Mutating a minibinder against a bacterial diphosphokinase

The target was 2-amino-4-hydroxy-6-hydroxymethyldihydropteridine diphosphokinase from Coriobacteriales, with this sequence: MRVHDVAGFTQFLNGFWAIARPQPRRAFVALGSNMGKRLDNIRAAKNLIAEIPMTCVSNCSRIYESEPAYEKRQEPFANAVIEIKTELAPLILLDQLLEVENKLGRNRTKSARPNGPRVIDCDLIWMDGEVHGGERLRLPHPNLGERDFVLVPLEDLMHDPARFFRYEGVDVKEPEDRYGHVVGELGSL

The starting design was a 63-residue minibinder: MKKRIYEERIPKYYKSSMLYAAKKFGFYLDDDGDYVLETDDFEAIISPVDDGSGDYLFVAYEL

The predicted pose of the binder on its target:
């Protein structure tokens, strides 16, 4: 048997599949709700995200309560972050996350105001190996570094998220300069 | 006839990355609508699966 002949076809397959079927990549999705049964909404979103093709939920933060970050005259949020592993391209994953939001808010009055009350938000905040600055998708999420309600749950998923994201180029604010302060823990996902 | 030496189903969610890979590796679109690569040692064909899924089938044959 010639090593060159076996290596040639195998090398072709490896090269082709590396492009055609990328390996699963780690990503973080932030979940938030301040309408209805907030904890049920967050758990339903996690379960629907776990059903996205080529995607699995590999870890979950606890669920926290936080103050509204920008528009203060609304109910407190429940917030969590989940870790997923996905083979999907970032924009395809974004479309799937938008569909999860639509499914959970589909039969209700849509939110009319920016930063107002939400049945559910599912925000893609980071994906390993991806930097995006486009109109539809920005990764890492541009407001990640100022959001206490994202950075605190991330501590359940990784060591020192502030240091990690500063290395990734995010301007991570000191706790006193953040928005949406976490005020308590509500439960598990 | 040619011996099938490899077979893999491609879920539809990989369509864009699969087509990009096919272009990069020199596959051409034949008259039957299949993407074909022929080398000295093997032939690879990417065909739509006829079951409504939108999936593709990647097959390789020894030449």
């Amino acid at each position: 048997m010639r090593v060159h002949d076996v290596a040639g076809f195998t090398q072709f397959l490896n090269g082709f599949w590396a492009i055609a079927r990328p390996q699963p990549r780690r990503a973080f999705v932030a979940l938030g709700s301040n309408m209805g049964k907030r904890l049920d909404n967050i758990r339903a979103a996690k379960n629907l995200i776990a059903e996205i093709p080529m995607t699995c939920v590999s870890n979950c933060s606890r669920i926290y309560e936080s103050e509204p970050a920008y528009e203060k005259r609304q109910e407190p949020f429940a917030n969590a972050v989940i870790e997923i592993k996905t083979e999907l391209a970032p924009l395809i994953l974004l479309d799937q996350l938008l569909e999860v939001e639509n499914k959970l808010g589909r039969n209700r009055t849509k939110s009319a105001r920016p930063n107002g009350p939400r049945v559910i938000d599912c925000d893609l905040i980071w994906m390993d190996g991806e930097v995006h600055g486009g109109e539809r998708l920005r990764l890492p999420h541009p407001n990640l570094g100022e959001r206490d309600f994202v950075l605190v749950p991330l501590e359940d998923l990784m060591h020192d998220p502030a240091r990690f994201f500063r290395y990734e180029g995010v301007d991570v604010k000191e706790p006193e300069d953040r928005y949406g302060h976490v005020v308590g823990e509500l439960g598990s996902l | 006839m040619k011996k099938r030496i490899y077979e893999e189903r491609i879920p539809k969610y990989y369509k864009s990355s699969m087509l990009y890979a096919a272009k990069k590796f020199g596959f051409y679109l034949d008259d039957d609508g299949d993407y074909v690569l022929e080398t000295d040692d093997f032939e690879a064909i990417i065909s739509p699966v006829d079951d409504g899924s939108g999936d593709y089938l990647f097959v390789a044959y020894e030449l």

The site centred on a greasy helical stretch of the target, lined by Phe9, Phe12, Leu13, Phe16, Trp17, Ile19 and Ala20. Arg21 followed in a loop, and a short strand from Val131 to Gly134 lay nearby. The binder met this surface with its first helix and several strands. Nothing here was measured: all structures and binding effects were computational predictions. A script chose the mutations, and each mutant was built on and compared with the current lead, initially the starting design.

As for p.Ile5Thr, the binder ended up with about the same predicted binding as before. Ile5, in the binder's first strand, had rested against the target's Phe9. The smaller, more polar threonine found no lasting partner, and binder Tyr6 lost its contact with Phe9 and its hydrogen bond to Trp17. However, binder Arg4 and Glu62 moved against Phe9, and Arg4 hydrogen-bonded to the target's Thr10, which may have made up the difference. The starting design remained the current lead.

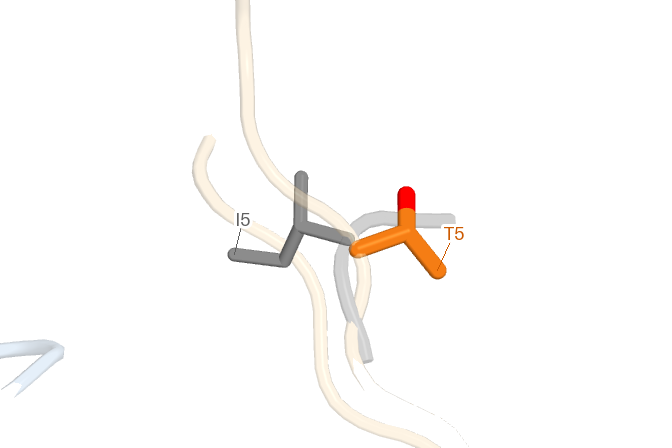
The p.Ile5Thr site with the old binder laid onto the new pose, old side chain in gray and new in orange; target residues, blue in these close-ups, are too distant to be drawn here. In every panel, a dashed line is a polar contact in that particular model; only those that persist from model to model count as bonds in the text.

For binding to the target, the combination of p.Met18Phe, p.Phe42Ile and p.Ile45Thr was predicted to be detrimental. The mutant could not be placed reliably, so only the old contacts offered clues. In the binder, helix residue Met18 had grazed the target's Phe16 and Ala20, while in the fourth strand Phe42 had lain against Phe9 and Phe12 and Ile45 had no regular partner. Losing a ring beside two target rings was a plausible cost, but any of the mutations could have been responsible.

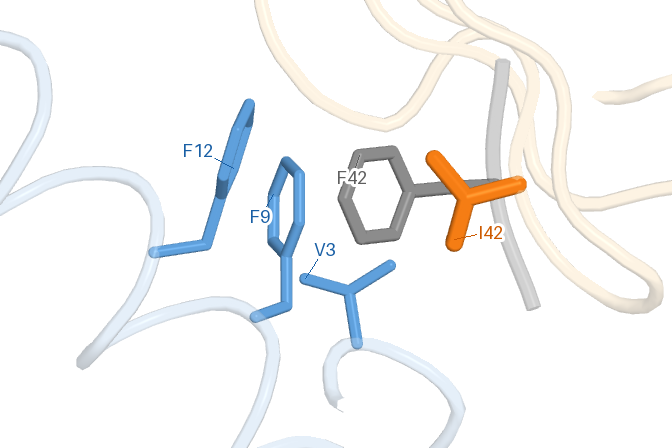
The p.Phe42Ile mutation beside target residues Val3, Phe9 and Phe12.

The sequence containing p.Tyr13Phe, p.Ala21Arg and p.Ala22Asp bound the target more loosely in the prediction, again without a trustworthy pose. All three positions were in the binder's helix. Tyr13 had touched the target's Pro53, Ala22 had only skimmed Phe16, and Ala21 had nestled among Phe16, Ile19 and Ala20. A long, charged arginine seemed a poor fit for that snug nonpolar spot, though it was never tested alone.

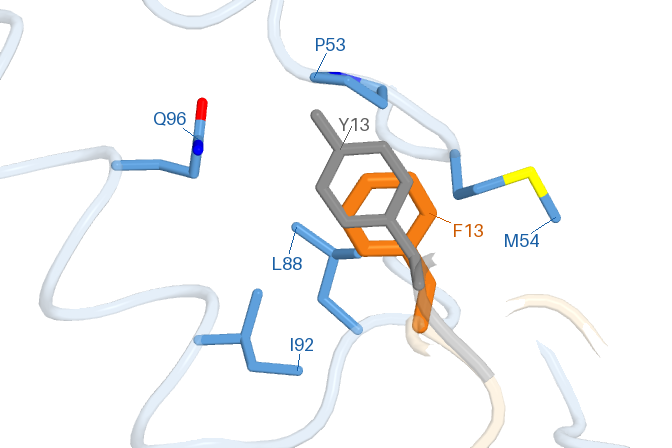
The p.Tyr13Phe mutation with nearby target residues, including Pro53, Met54 and Leu88.

When p.Ile45Val, p.Phe58Leu and p.Tyr61Glu were introduced, what we saw was roughly steady predicted binding. Binder positions 45 and 61 had no persistent target contact before or after. Phe58, in the fifth strand, had spanned the target's Phe12, Leu13, Phe16 and Trp17, whereas leucine reached only Phe16. Binder Tyr6 also slipped off Trp17, but Ile5 and Phe42 picked up the target's Val6, and Asp41 picked up Ala7. The big ring at 58 thus looked dispensable, and the current lead was unchanged.

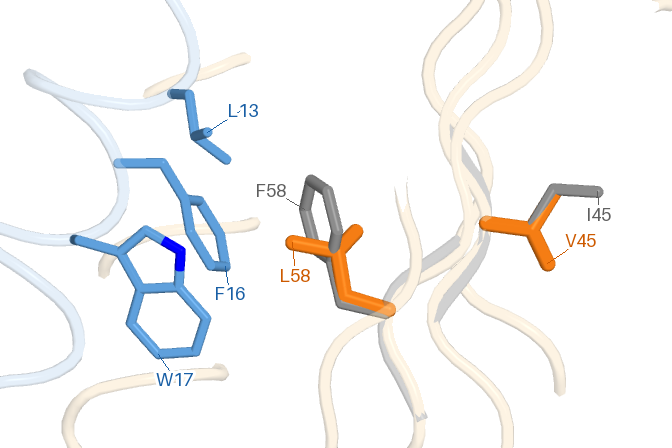
The p.Phe58Leu and p.Ile45Val mutations with target Leu13, Phe16 and Trp17, the old binder laid onto the new pose.

The variant with p.Phe25Tyr, p.Phe27Val and p.Leu37Phe was one to drop, with worse predicted binding and no dependable pose. The binder's Phe25 in the helix, Phe27 in the following loop and Leu37 in the third strand had all converged on the target's Phe12. Both phenylalanines had also met Phe16, and Phe25 had covered Gly15. Adding a hydroxyl, shrinking one side chain and enlarging another may have been too much for one tight hydrophobic cluster.

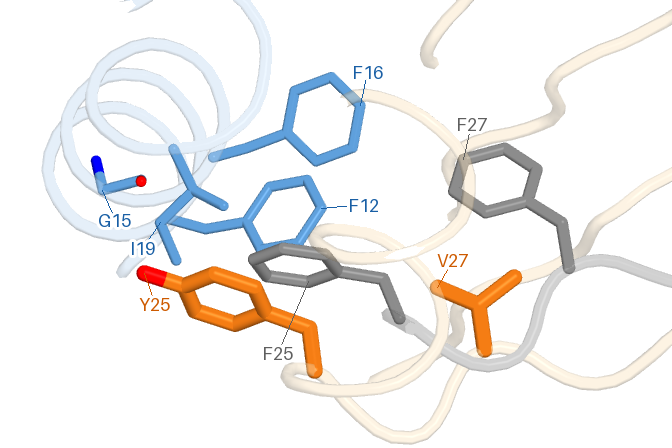
The p.Phe25Tyr and p.Phe27Val mutations near target Phe12, Gly15, Phe16 and Ile19.

Here's what p.Glu8Gln did to this binder: it left predicted affinity essentially unchanged. Glu8, in the first strand, had leaned on the target's Trp17 and formed a salt bridge with Arg21. Glutamine touched both without the charge pairing, and binder Tyr14 lost contact with the target's Met54. The salt bridge apparently contributed little, as is common where water competes for the charges. The mutation was not kept.

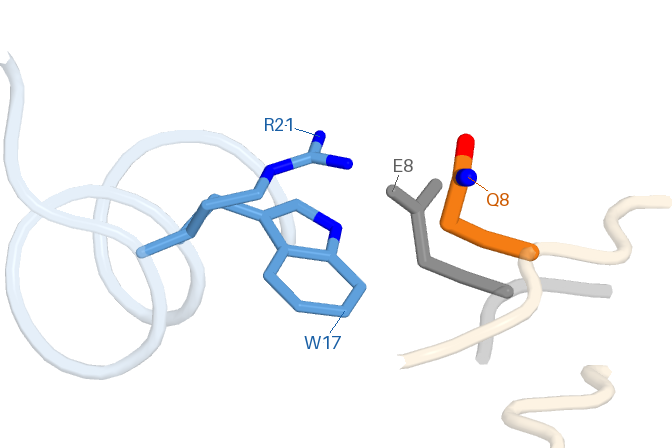
The p.Glu8Gln mutation beside target Trp17 and Arg21.

As for p.Glu8Trp, p.Phe27Leu and p.Phe58Leu together, the binder ended up with better predicted binding. The pose shifted. Trp8 gave up the salt bridge, settled against the target's Leu13, Phe16, Trp17 and His132, and hydrogen-bonded to Glu130 and His132. Tryptophan suits such a boundary, since it pairs a broad nonpolar face with a hydrogen-bond donor. Binder Tyr6 left Trp17 for His132, Ile10 also left Trp17, and Ile5 gained Val6.

Both new leucines did less than the rings they replaced: Leu27 kept only the target's Phe12, and Leu58 just brushed Phe12 and Phe16. Since p.Phe58Leu had already appeared in a neutral mutant, Trp8 was the likeliest driver, perhaps using room the leucine freed, but no mutant isolated it. All three mutations passed into the current lead.

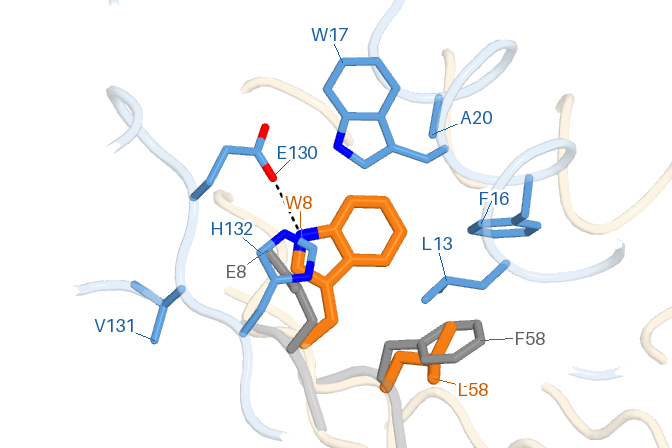
The p.Glu8Trp and p.Phe58Leu mutations with target residues including Leu13, Phe16, Trp17, Glu130 and His132, the old binder laid onto the new pose.

For binding to the target, p.Phe25Met was predicted to be beneficial. In the current lead, binder Phe25 had sat against the target's Phe12, Gly15, Phe16 and Ile19, and methionine kept exactly those partners. The contacts therefore did not explain the gain, although a flexible chain may follow the helix surface over a glycine more comfortably than a rigid ring. Met25 was carried forward.

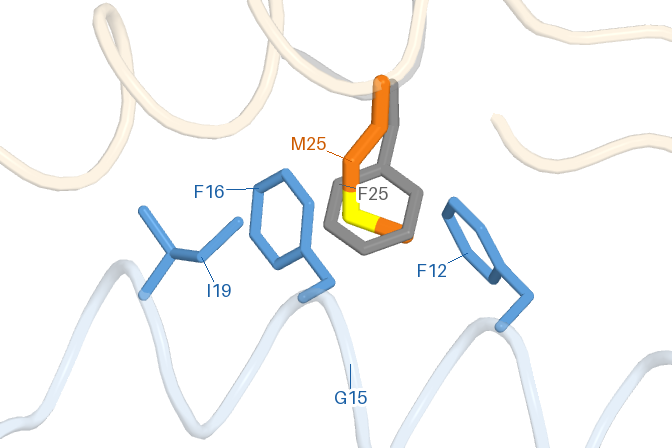
The p.Phe25Met mutation against target Phe12, Gly15, Phe16 and Ile19.

The sequence containing p.Leu27Phe, p.Phe42Ile and p.Ala44Val was predicted to bind the target far more loosely. Restoring the binder's Phe27 recovered its contact with the target's Phe16, and Val44 touched Phe12 as alanine had. But where Phe42 had covered Gly8, Phe9 and Phe12, isoleucine reached only Phe9. Elsewhere, binder Ile5, Trp8 and Asp41 lost Val6, Leu13 and Ala7, respectively. This was the second weaker mutant to contain p.Phe42Ile, which suggested, without proving, that the ring mattered.

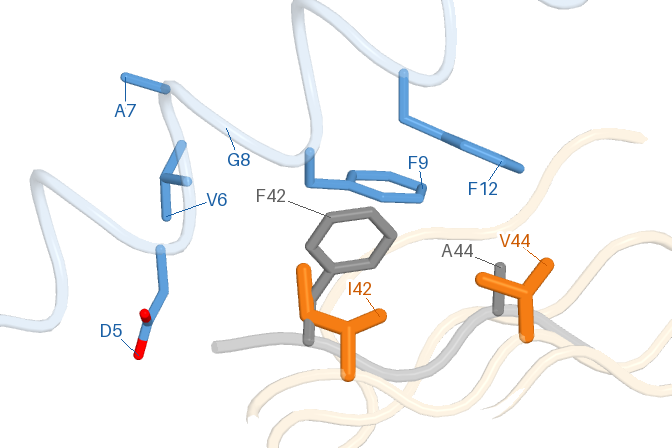
The p.Phe42Ile and p.Ala44Val mutations with target residues including Gly8, Phe9 and Phe12.

When p.Trp8Asn, p.Tyr14Pro and p.Ser17Val went in, the result was much looser predicted binding, and the complex could not be modelled with confidence. Asparagine was too small to stand in for the binder's Trp8. In the helix, Tyr14 had hydrogen-bonded to the target's Arg21 and Arg25, and Ser17 to the backbone of Ala20. Neither new side chain could make those bonds, and proline can distort a helix, so there were several possible causes.

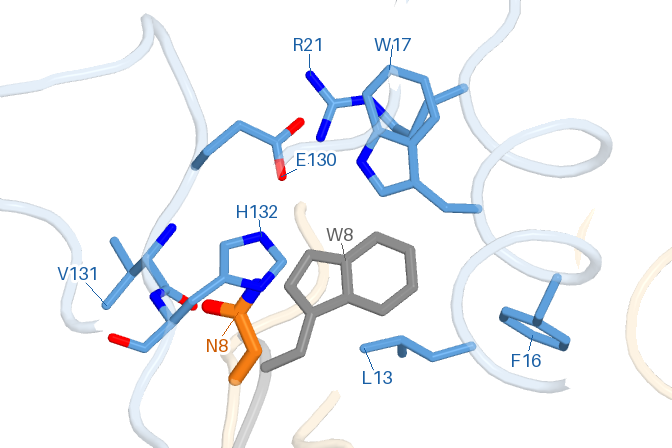
The p.Trp8Asn mutation laid onto the earlier design's pose, with target residues including Leu13, Phe16, Trp17 and His132.

The variant with p.Tyr14Met, p.Tyr20Leu and p.Ala44Val was a keeper, predicted to bind the target better. Binder Met14 traded the tyrosine's hydrogen bonds to Arg21 and Arg25 for nonpolar contact with the target's Ala20 and Arg21, whose side chain has a greasy stem. Leu20 stayed on the target's Ile19, and Val44 on Phe12. Aliphatic side chains may simply have fitted these surfaces better, though the credit could not be divided. The result also made Val44 a less likely culprit in its earlier appearance. This mutant became the current lead.

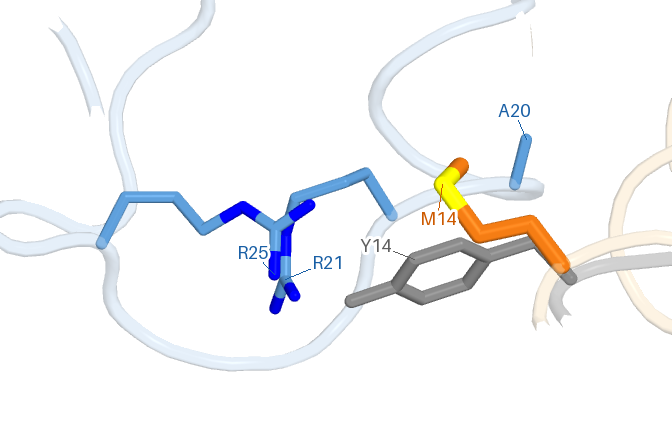
The p.Tyr14Met mutation beside target Ala20, Arg21 and Arg25.

Here's what p.Glu7Leu did: it sharply lowered predicted affinity. Binder position 7, in the first strand, made a backbone-to-backbone hydrogen bond with the target's Gly133 both before and after, so the contacts did not account for the drop. One possibility was that this strand edge preferred a polar side chain. Glu7 stayed.

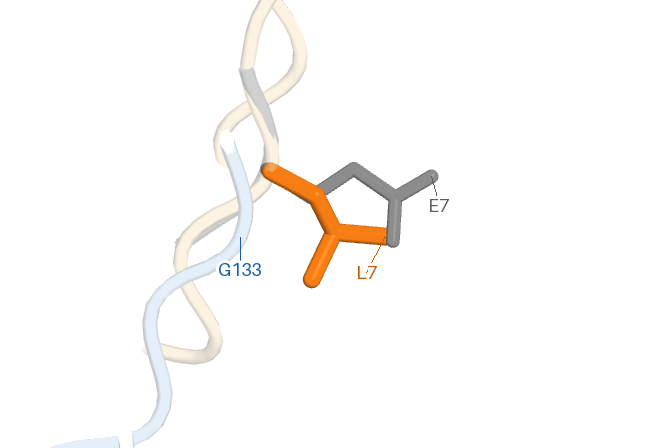
The p.Glu7Leu mutation next to target Gly133.

As for p.Ser17Asp, the binder ended up binding better in the model. This helix position lost its hydrogen bond to the backbone of the target's Ala20 while remaining in contact with that residue. No new interaction explained the gain, though a negative charge may have suited the neighbourhood of the target's Arg21 and Arg25. Asp17 joined the current lead.

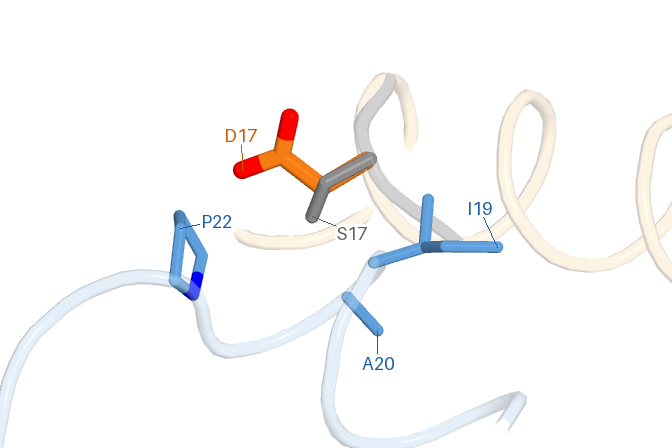
The p.Ser17Asp mutation near target Ile19, Ala20 and Pro22.

For binding to the target, the set of p.Lys3Arg, p.Met18Arg and p.Asp41Pro was predicted to be strongly detrimental. Binder Arg3 preserved the lysine's salt bridge to the target's Glu135, and Pro41, in a loop, sat more firmly against Val6 and Ala7. Arg18 pressed on Phe16 and Ala20, which methionine had only grazed, and paired with Glu130, but it also approached the like-charged Arg25. Binder Tyr13 lost a hydrogen bond to Arg21, and Tyr6 exchanged Leu91 for Gly134. Repulsion and a partly buried charge may have outweighed the added contacts, though the other mutations could have contributed. None was kept.

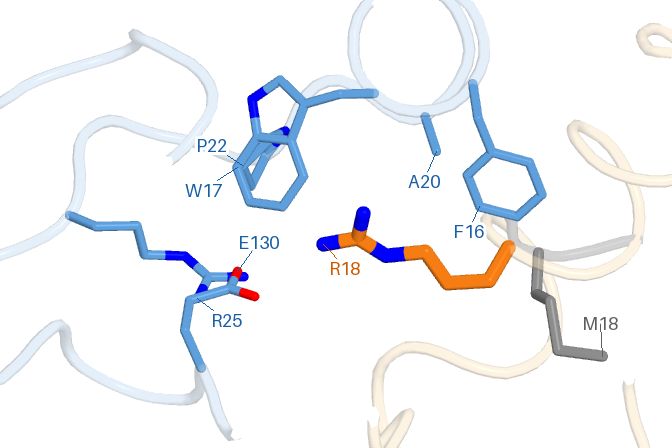
The p.Met18Arg mutation with target residues including Phe16, Ala20, Arg25 and Glu130.

The sequence containing p.Ile5Glu was predicted to bind the target far more loosely. Binder Ile5 had rested on the target's Val6 and Phe9, whereas glutamate made only glancing contact with Phe9, Gly134, Glu135 and Arg136. Binder Trp8 also lost Leu13 and its hydrogen bond to His132. Threonine had been tolerated here in the starting design, so the trouble may have been the charge, or a greater reliance on Ile5 after the pose shifted.

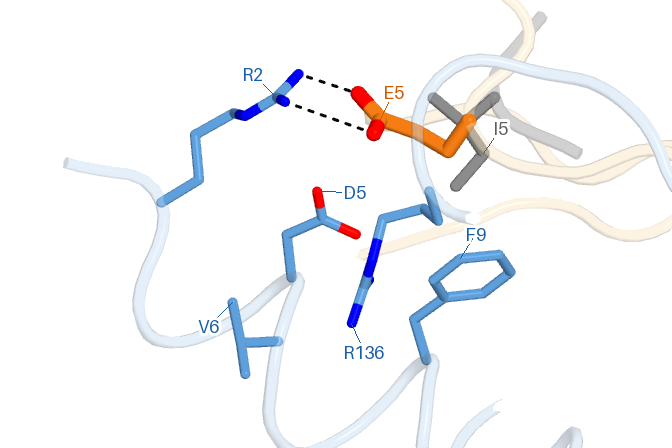
The p.Ile5Glu mutation with target residues including Val6, Phe9 and Arg136.

The best design was therefore the lead that had acquired Asp17. It carried p.Glu8Trp, p.Tyr14Met, p.Ser17Asp, p.Tyr20Leu, p.Phe25Met, p.Phe27Leu, p.Ala44Val and p.Phe58Leu, and was predicted to bind far better than the start, with a confidently modelled interface.

Its sequence was: MKKRIYEWRIPKYMKSDMLLAAKKMGLYLDDDGDYVLETDDFEVIISPVDDGSGDYLLVAYEL

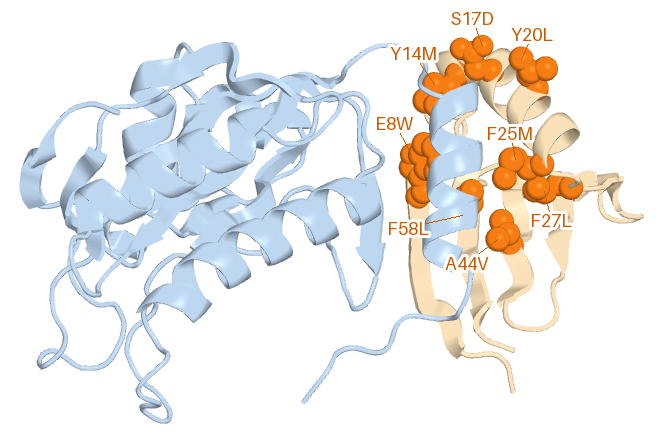
The whole final complex, with the target in pale blue, the binder in pale orange and side chains that differ from the start as orange spheres.

Overall, the predictions favored a close-fitting hydrophobic cover for the target's helix. Binder Ile5 and Phe42 covered Val6 and Phe9, while Met25, Leu27, Leu37 and Val44 gathered around Phe12. A small Ala21 sat against Phe16, Ile19 and Ala20, flanked by Met14, Leu20 and a single acidic residue, Asp17. They also favored bridging to the target's strand, with Trp8 and Tyr6 reaching His132, the backbones of Glu7 and Arg9 bonding to Gly133 and Val131, and Lys3 pairing with Glu135.

The clearest things to avoid were glutamate at binder position 5 and leucine at 7. Evidence from combined mutations also argued, less firmly, against arginine at 18 or 21, proline at 14, and shrinking Trp8 or Phe42. Extra contacts did not guarantee better predicted binding, and the favored designs gave up a salt bridge, hydrogen bonds and several aromatic rings while keeping the target's nonpolar surface covered.